Biochemist: The target is an AsnC family transcriptional regulator from Aestuariispira: MAGLDGTDRKIIAELSANARLPVTKLAARVGLSRTAVQLRIDRMERDGMIRGYRVELAESAIEKPKPTGAFIEIRLKERMKYAPIVAVMKKIPEVRECHNVSGDGDLILVVEQATPERIQEICEHLWNHPNVQSTNTIFVLSSPISPV

The starting design is a 94-residue minibinder: GESEEERLAREFEELKKEMVEKFPKSVKKKGLSKYYEEGFLERVMDKFWDAQKKTGRYNLKALKIIIPIIMKDRIDYYKEKKKEEEEKKKKKKQ

Predicted structure:
């Protein structure tokens, strides 16, 4: 009885395209009554299959330009033992992404919305970590092309 | 008098001179002069300045934090190059 059926997936697809789609229109599109669709949505929310909804904002709706970010390349002393440093980095809100990468470095951190002082603190934490051999911090000067 | 932009430009040039003089001395002190790249820090600082000037968002205080991070990164890179060369010299394939 666990899992998502084909109708659940159609509902998710429609909500992913337009979360404000009225339930009556959604029901028509998936071939169910309004009540049946609402029950499925309620179940998916209750079961955690739908964790919530978010508003995508245009950059013009963001009051101020955000602080410039940085990428931090990390070379590890023991490449296969990266999990402990990742666990530490996961607790830092400014570290938005951490990627295990090919090339000369081992990890790349994506740091956003951080002051230079915060970036320095992150770097000092990395420099003091026993498995970090070195870092290379690349500061973003501008973003002529950026995702929304 | 001196405009705000003229003052900021003068302060940037003073900071640049300080950092550009400091970097090769630090490299030399660590025995890494062989790997020193003339003009490296000048180009880095000029890029930051050009970006600040283009946007009008000047922040020389931030550079005082950022540039030392970049300097440390580059010194560590030179150390790795030195270590690699020493390992190659010790390896005699025979």

How does it sit?

Structural biologist: All structures and binding outcomes here are computed predictions, not measurements. The binder's third helix lies across a target helix, from P116 to W127, and the neighboring strand, from Q133 to F139. Binder I65, I66, I69 and I70 make nonpolar contacts, while D73 and E80 hydrogen-bond to the strand. From the second helix, F48 meets target F139 and L141.

Biochemist: The first step is K72I+D73Q. Binder K72 rests against target W127, while D73 touches N136 and hydrogen-bonds to T135 and the T137 backbone.

Structural biologist: The pair brings a large predicted loss. Q73 keeps those bonds and reaches W127, but I72 has no lasting contact, and binder I69 leaves W127 and T137. Poorer coverage of the tryptophan may matter, though neither mutation is isolated.

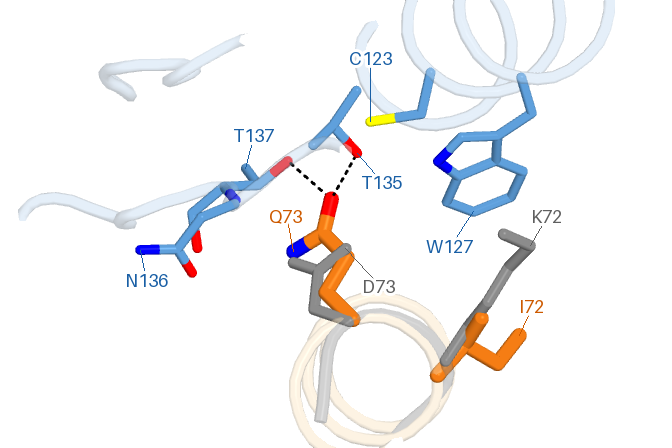
K72I+D73Q near target W127 and T135 to T137, with old side chains gray, new ones orange and target residues blue. Throughout, dashed lines are the polar contacts of just the one model drawn; a bond that most other predictions lack is treated as absent in the text.

Biochemist: What about K47R+I65F? Binder K47 grazes target L141, and I65 sits against P116, E117 and Q120.

Structural biologist: That is a predicted loss. R47 settles against L141, but F65 misses Q120. A flat ring may fit this helix less well than isoleucine, although either mutation could be responsible.

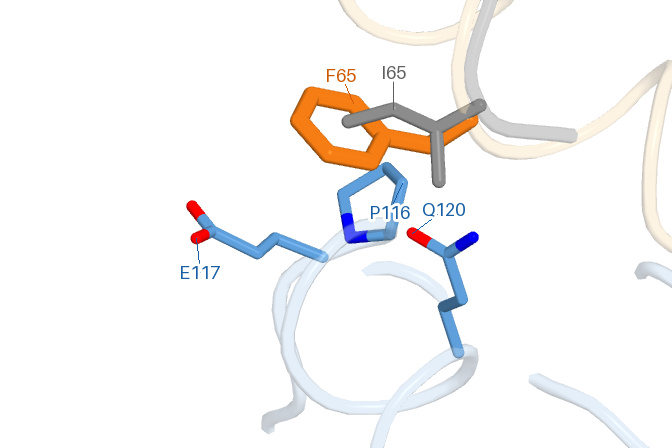
I65F beside target P116, E117 and Q120.

Biochemist: Next is A51L+K72I, changing an alanine that just brushes target L141 and the lysine on W127.

Structural biologist: The predicted loss is large. The binder has no reliable placement, so there are no new contacts to interpret. K72I appears in both large losses so far, but never alone.

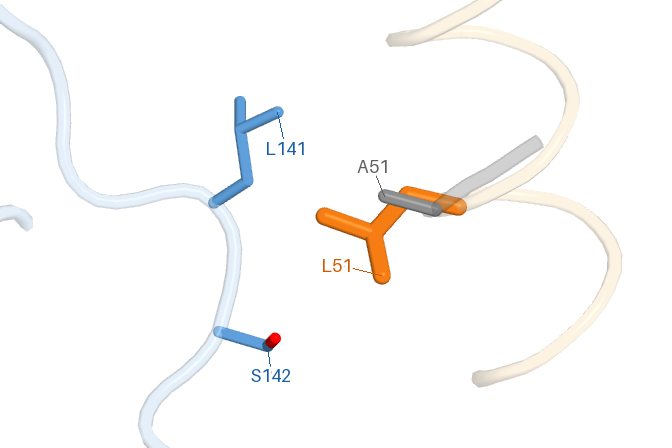
A51L beside target L141 and S142.

Biochemist: And A62R, where the binder's alanine touches target P116?

Structural biologist: It comes out as a large predicted loss, even though R62 retains P116 and adds a hydrogen bond to target T68. A long, charged side chain may be hard to accommodate there.

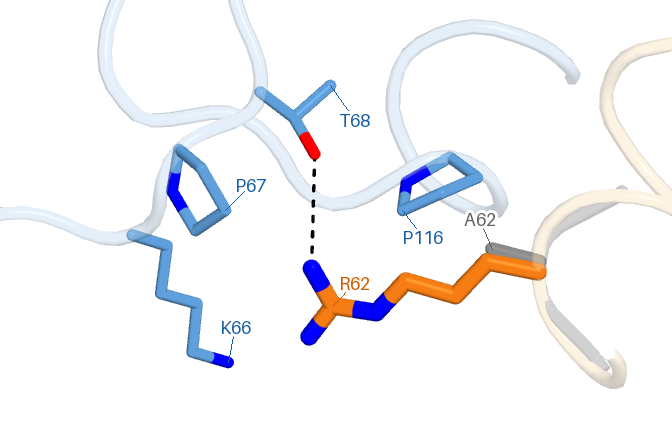
A62R near target K66, P67, T68 and P116.

Biochemist: What does D73E do? The aspartate contacts target T135, N136 and T137.

Structural biologist: It gives a predicted gain and becomes the baseline. E73 keeps the hydrogen bonds, adds another to T137 and lies against W127. Binder E84 also forms a salt bridge with target R75, though I69 loses T137 and F139. The extra methylene probably helps the carboxylate reach the threonines.

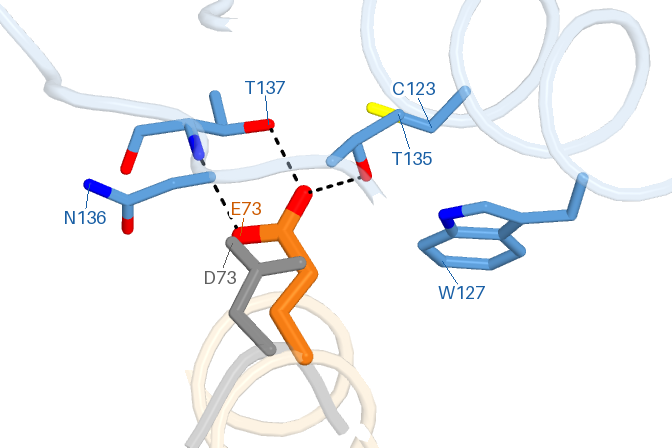
D73E with target W127, T135, N136 and T137.

Biochemist: Then E73F, replacing the glutamate that lies on W127 and bonds to the strand?

Structural biologist: A large loss is predicted, with no trustworthy binding arrangement. Phenylalanine's side chain cannot hydrogen-bond to the threonines, and an aromatic neighbor for W127 apparently does not compensate.

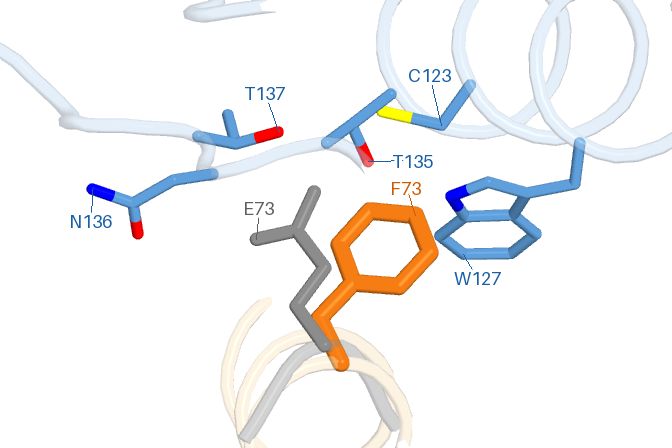
E73F laid onto the earlier pose, near target W127 and T135 to T137.

Biochemist: How about E84D, shortening the binder's salt-bridge partner for target R75?

Structural biologist: The prediction is essentially unchanged. D84 makes no persistent contact, which suggests that this bridge contributes little. The baseline keeps E84.

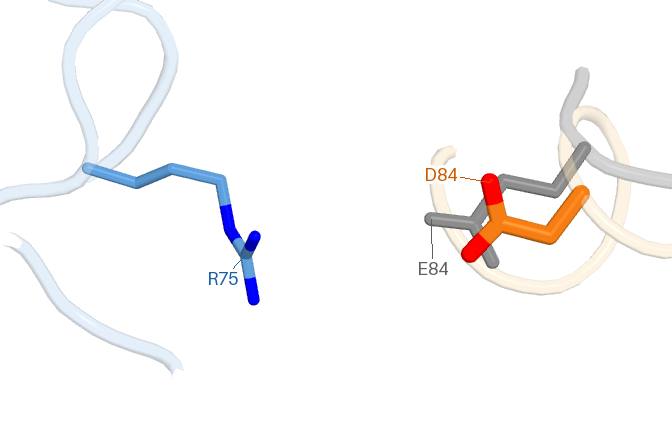
E84D near target R75.

Biochemist: Now A51Y+E73Q. The alanine skims target L141, and the glutamate contacts W127 and T135 to T137.

Structural biologist: Together they produce a large predicted loss. Y51 reaches target L141 and S142. Q73 bonds to N136 and the T137 backbone but gives up T135 and W127, and the E84 salt bridge disappears. Bulk at 51 or the missing charge at 73 could shift the binder.

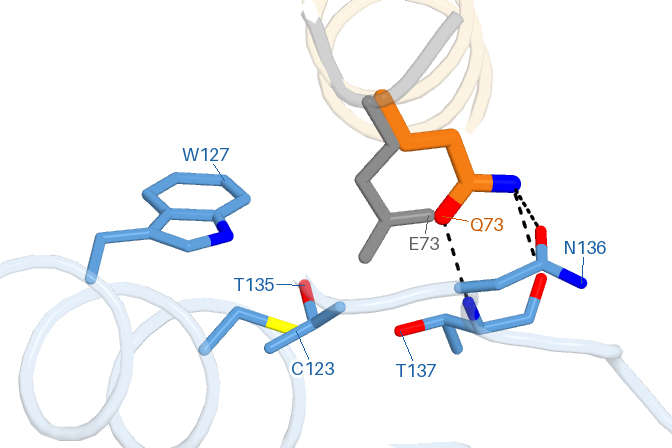
E73Q with target W127, T135, N136 and T137.

Biochemist: What happens with A51L alone, at that same glancing contact with L141?

Structural biologist: The result is a predicted loss. Binder L51 and K47 both now press against L141, so the contacts do not explain it. This spot may simply suit a small residue.

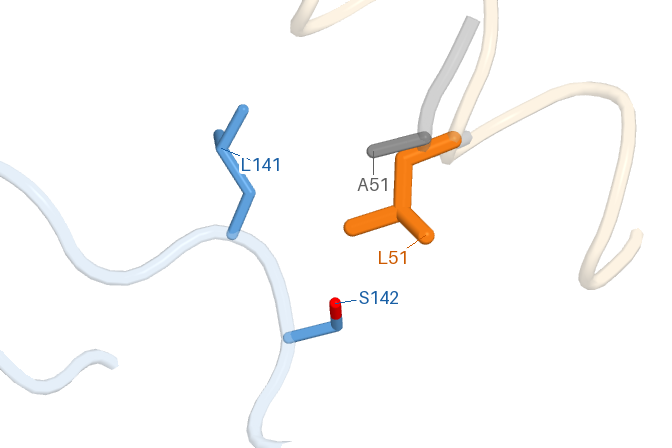
A51L next to target L141 and S142.

Biochemist: Take R57P+A62S. In the baseline, binder loop residue R57 only brushes target K66, and A62 touches P116.

Structural biologist: This step is a predicted gain, and both mutations join D73E in the baseline. P57 lightly touches target T68 and L141, and S62 stays on P116. Binder A51 now sits against L141, while Y58 meets F139 and hydrogen-bonds to the V140 backbone. Proline may hold the loop in a useful shape, but the credit cannot be divided.

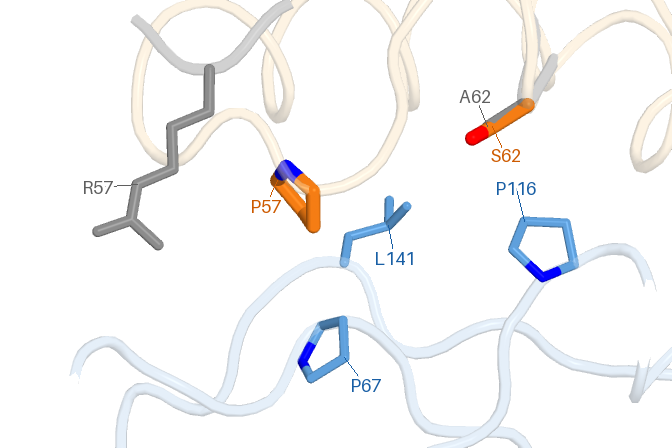
R57P+A62S near target P67, P116 and L141, with the old binder laid onto the new pose.

Biochemist: And K29E? That lysine in the binder's first helix has no regular target partner.

Structural biologist: The predicted outcome is about level. E29 has no partner either, so the charge reversal probably lies too far away to matter. K29 stays.

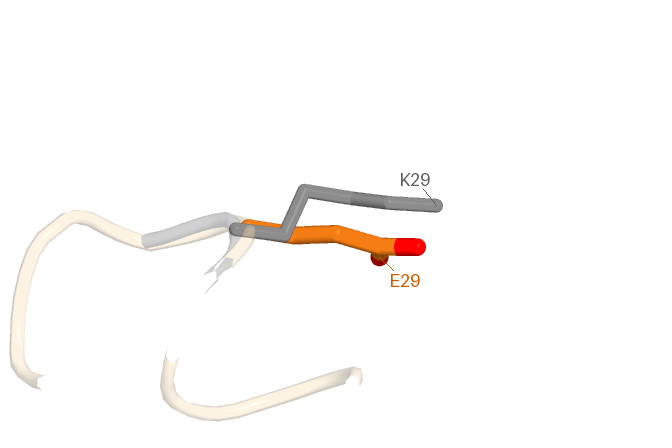
K29E, with no target residue close enough to draw.

Biochemist: What of I66R? The isoleucine lies against target P116 and F139.

Structural biologist: There the predicted loss is large, and the binder's position becomes uncertain. Arginine would put a charge between nonpolar rings, probably with nothing to offset the cost of shedding water.

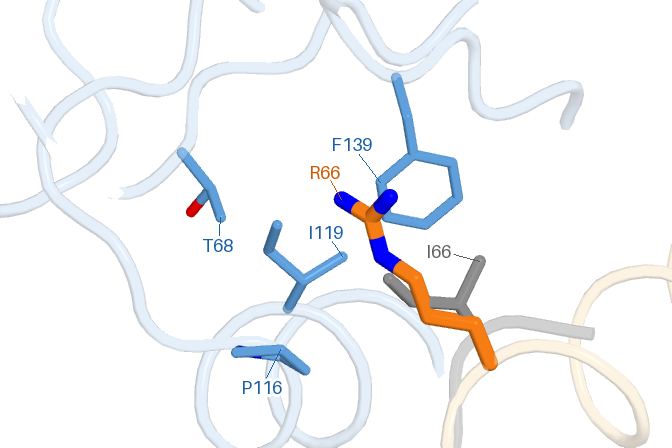
I66R laid onto the earlier pose, among target T68, P116, I119 and F139.

Biochemist: Y35H changes a binder loop residue without sustained target contact. What follows?

Structural biologist: No appreciable change is predicted. Histidine also stays clear of the target, and the baseline retains tyrosine.

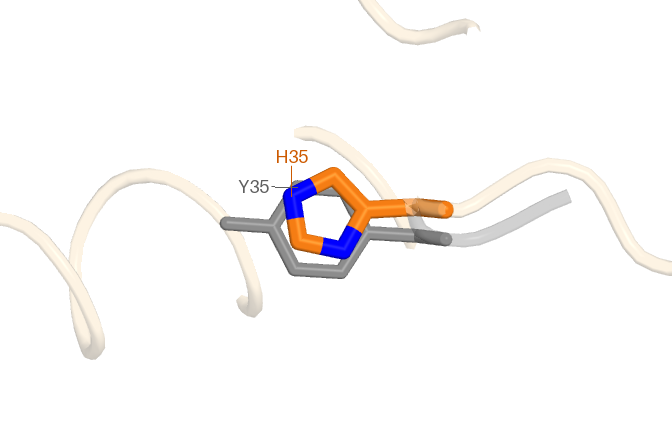
Y35H, with no target residue near enough to show.

Biochemist: And G1S, at the binder's amino terminus, which makes no stable target contact?

Structural biologist: It is neutral in the prediction and is not carried forward. Serine likewise remains off the interface.

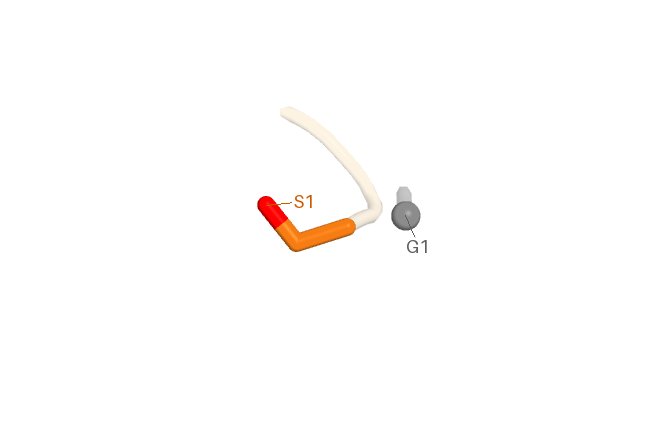
G1S, with no target residue within drawing range.

Biochemist: How does N59S fare? This binder loop asparagine has no consistent hold on the target.

Structural biologist: The prediction is much the same, so N59 remains. S59 finds no partner, and binder E80 loses its packing against target Q133 without evident cost.

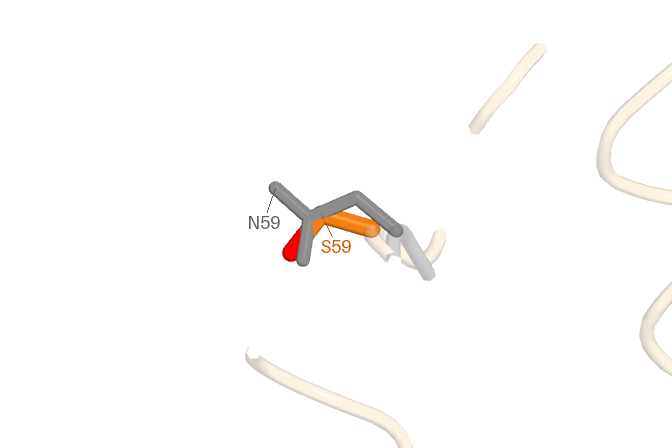
N59S, with no target residue close enough to include.

Biochemist: Consider E73R+E80F. Binder E73 contacts W127 and the strand threonines. E80 pairs with target R75, touches Q133 and hydrogen-bonds to S134.

Structural biologist: That combination gives a large predicted loss and no dependable placement. Reversing the charge at 73 and removing it at 80 probably disrupts the polar contacts, though their separate effects are unknown.

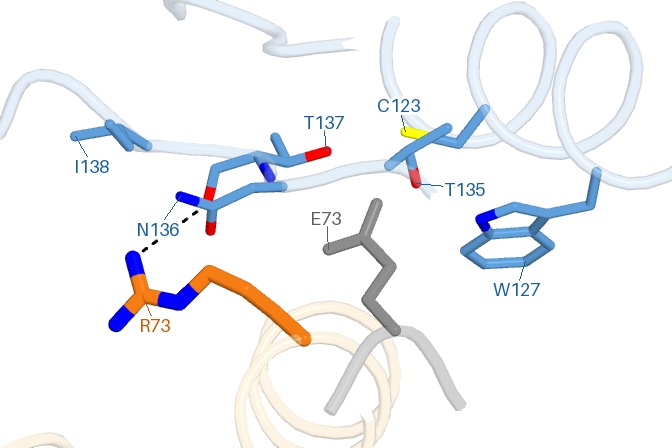
E73R near target W127 and T135 to I138.

Biochemist: What about Y58A? The binder's tyrosine lies along target F139, V140 and L141 and bonds to the V140 backbone.

Structural biologist: It leads to a predicted loss. A58 keeps none of those contacts, which suggests that the tyrosine's reach and broad ring help secure this edge.

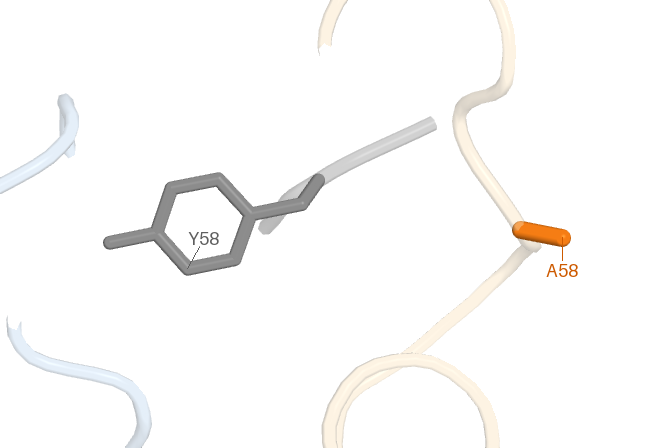
Y58A with the old binder laid onto the new pose and no target residue close enough to draw.

Biochemist: Which design comes out best overall?

Structural biologist: The one carrying R57P+A62S+D73E, a predicted gain over the start with a confidently modelled interface: GESEEERLAREFEELKKEMVEKFPKSVKKKGLSKYYEEGFLERVMDKFWDAQKKTGPYNLKSLKIIIPIIMKERIDYYKEKKKEEEEKKKKKKQ

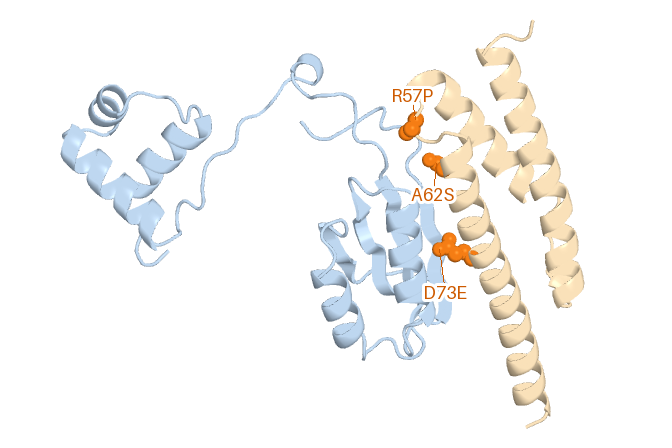
The whole final complex, with the target pale blue, the binder pale orange and side chains that differ from the start as orange spheres.

Biochemist: So what does this target want from a binder?

Structural biologist: The predictions favor nonpolar cover for target P116, F139 and L141, supplied by binder F48, I65, I66 and I70, with tyrosine at 58 reaching the V140 backbone. Binder I69 and K72 cover W127, although neither is changed alone. At 73, glutamate does best among the residues tried, lying against W127 while hydrogen-bonding to T135 and T137. E80 adds polar contacts with target R75 and S134, whereas the E84 bridge looks dispensable.

They also favor small residues at binder 51 and 62, with P57 and S62 supported as a pair. Avoid arginine at 62 or 66, leucine at 51, phenylalanine at 73 and alanine at 58. Extra contacts alone do not guarantee a predicted gain, and the mutations tried away from the interface make little difference.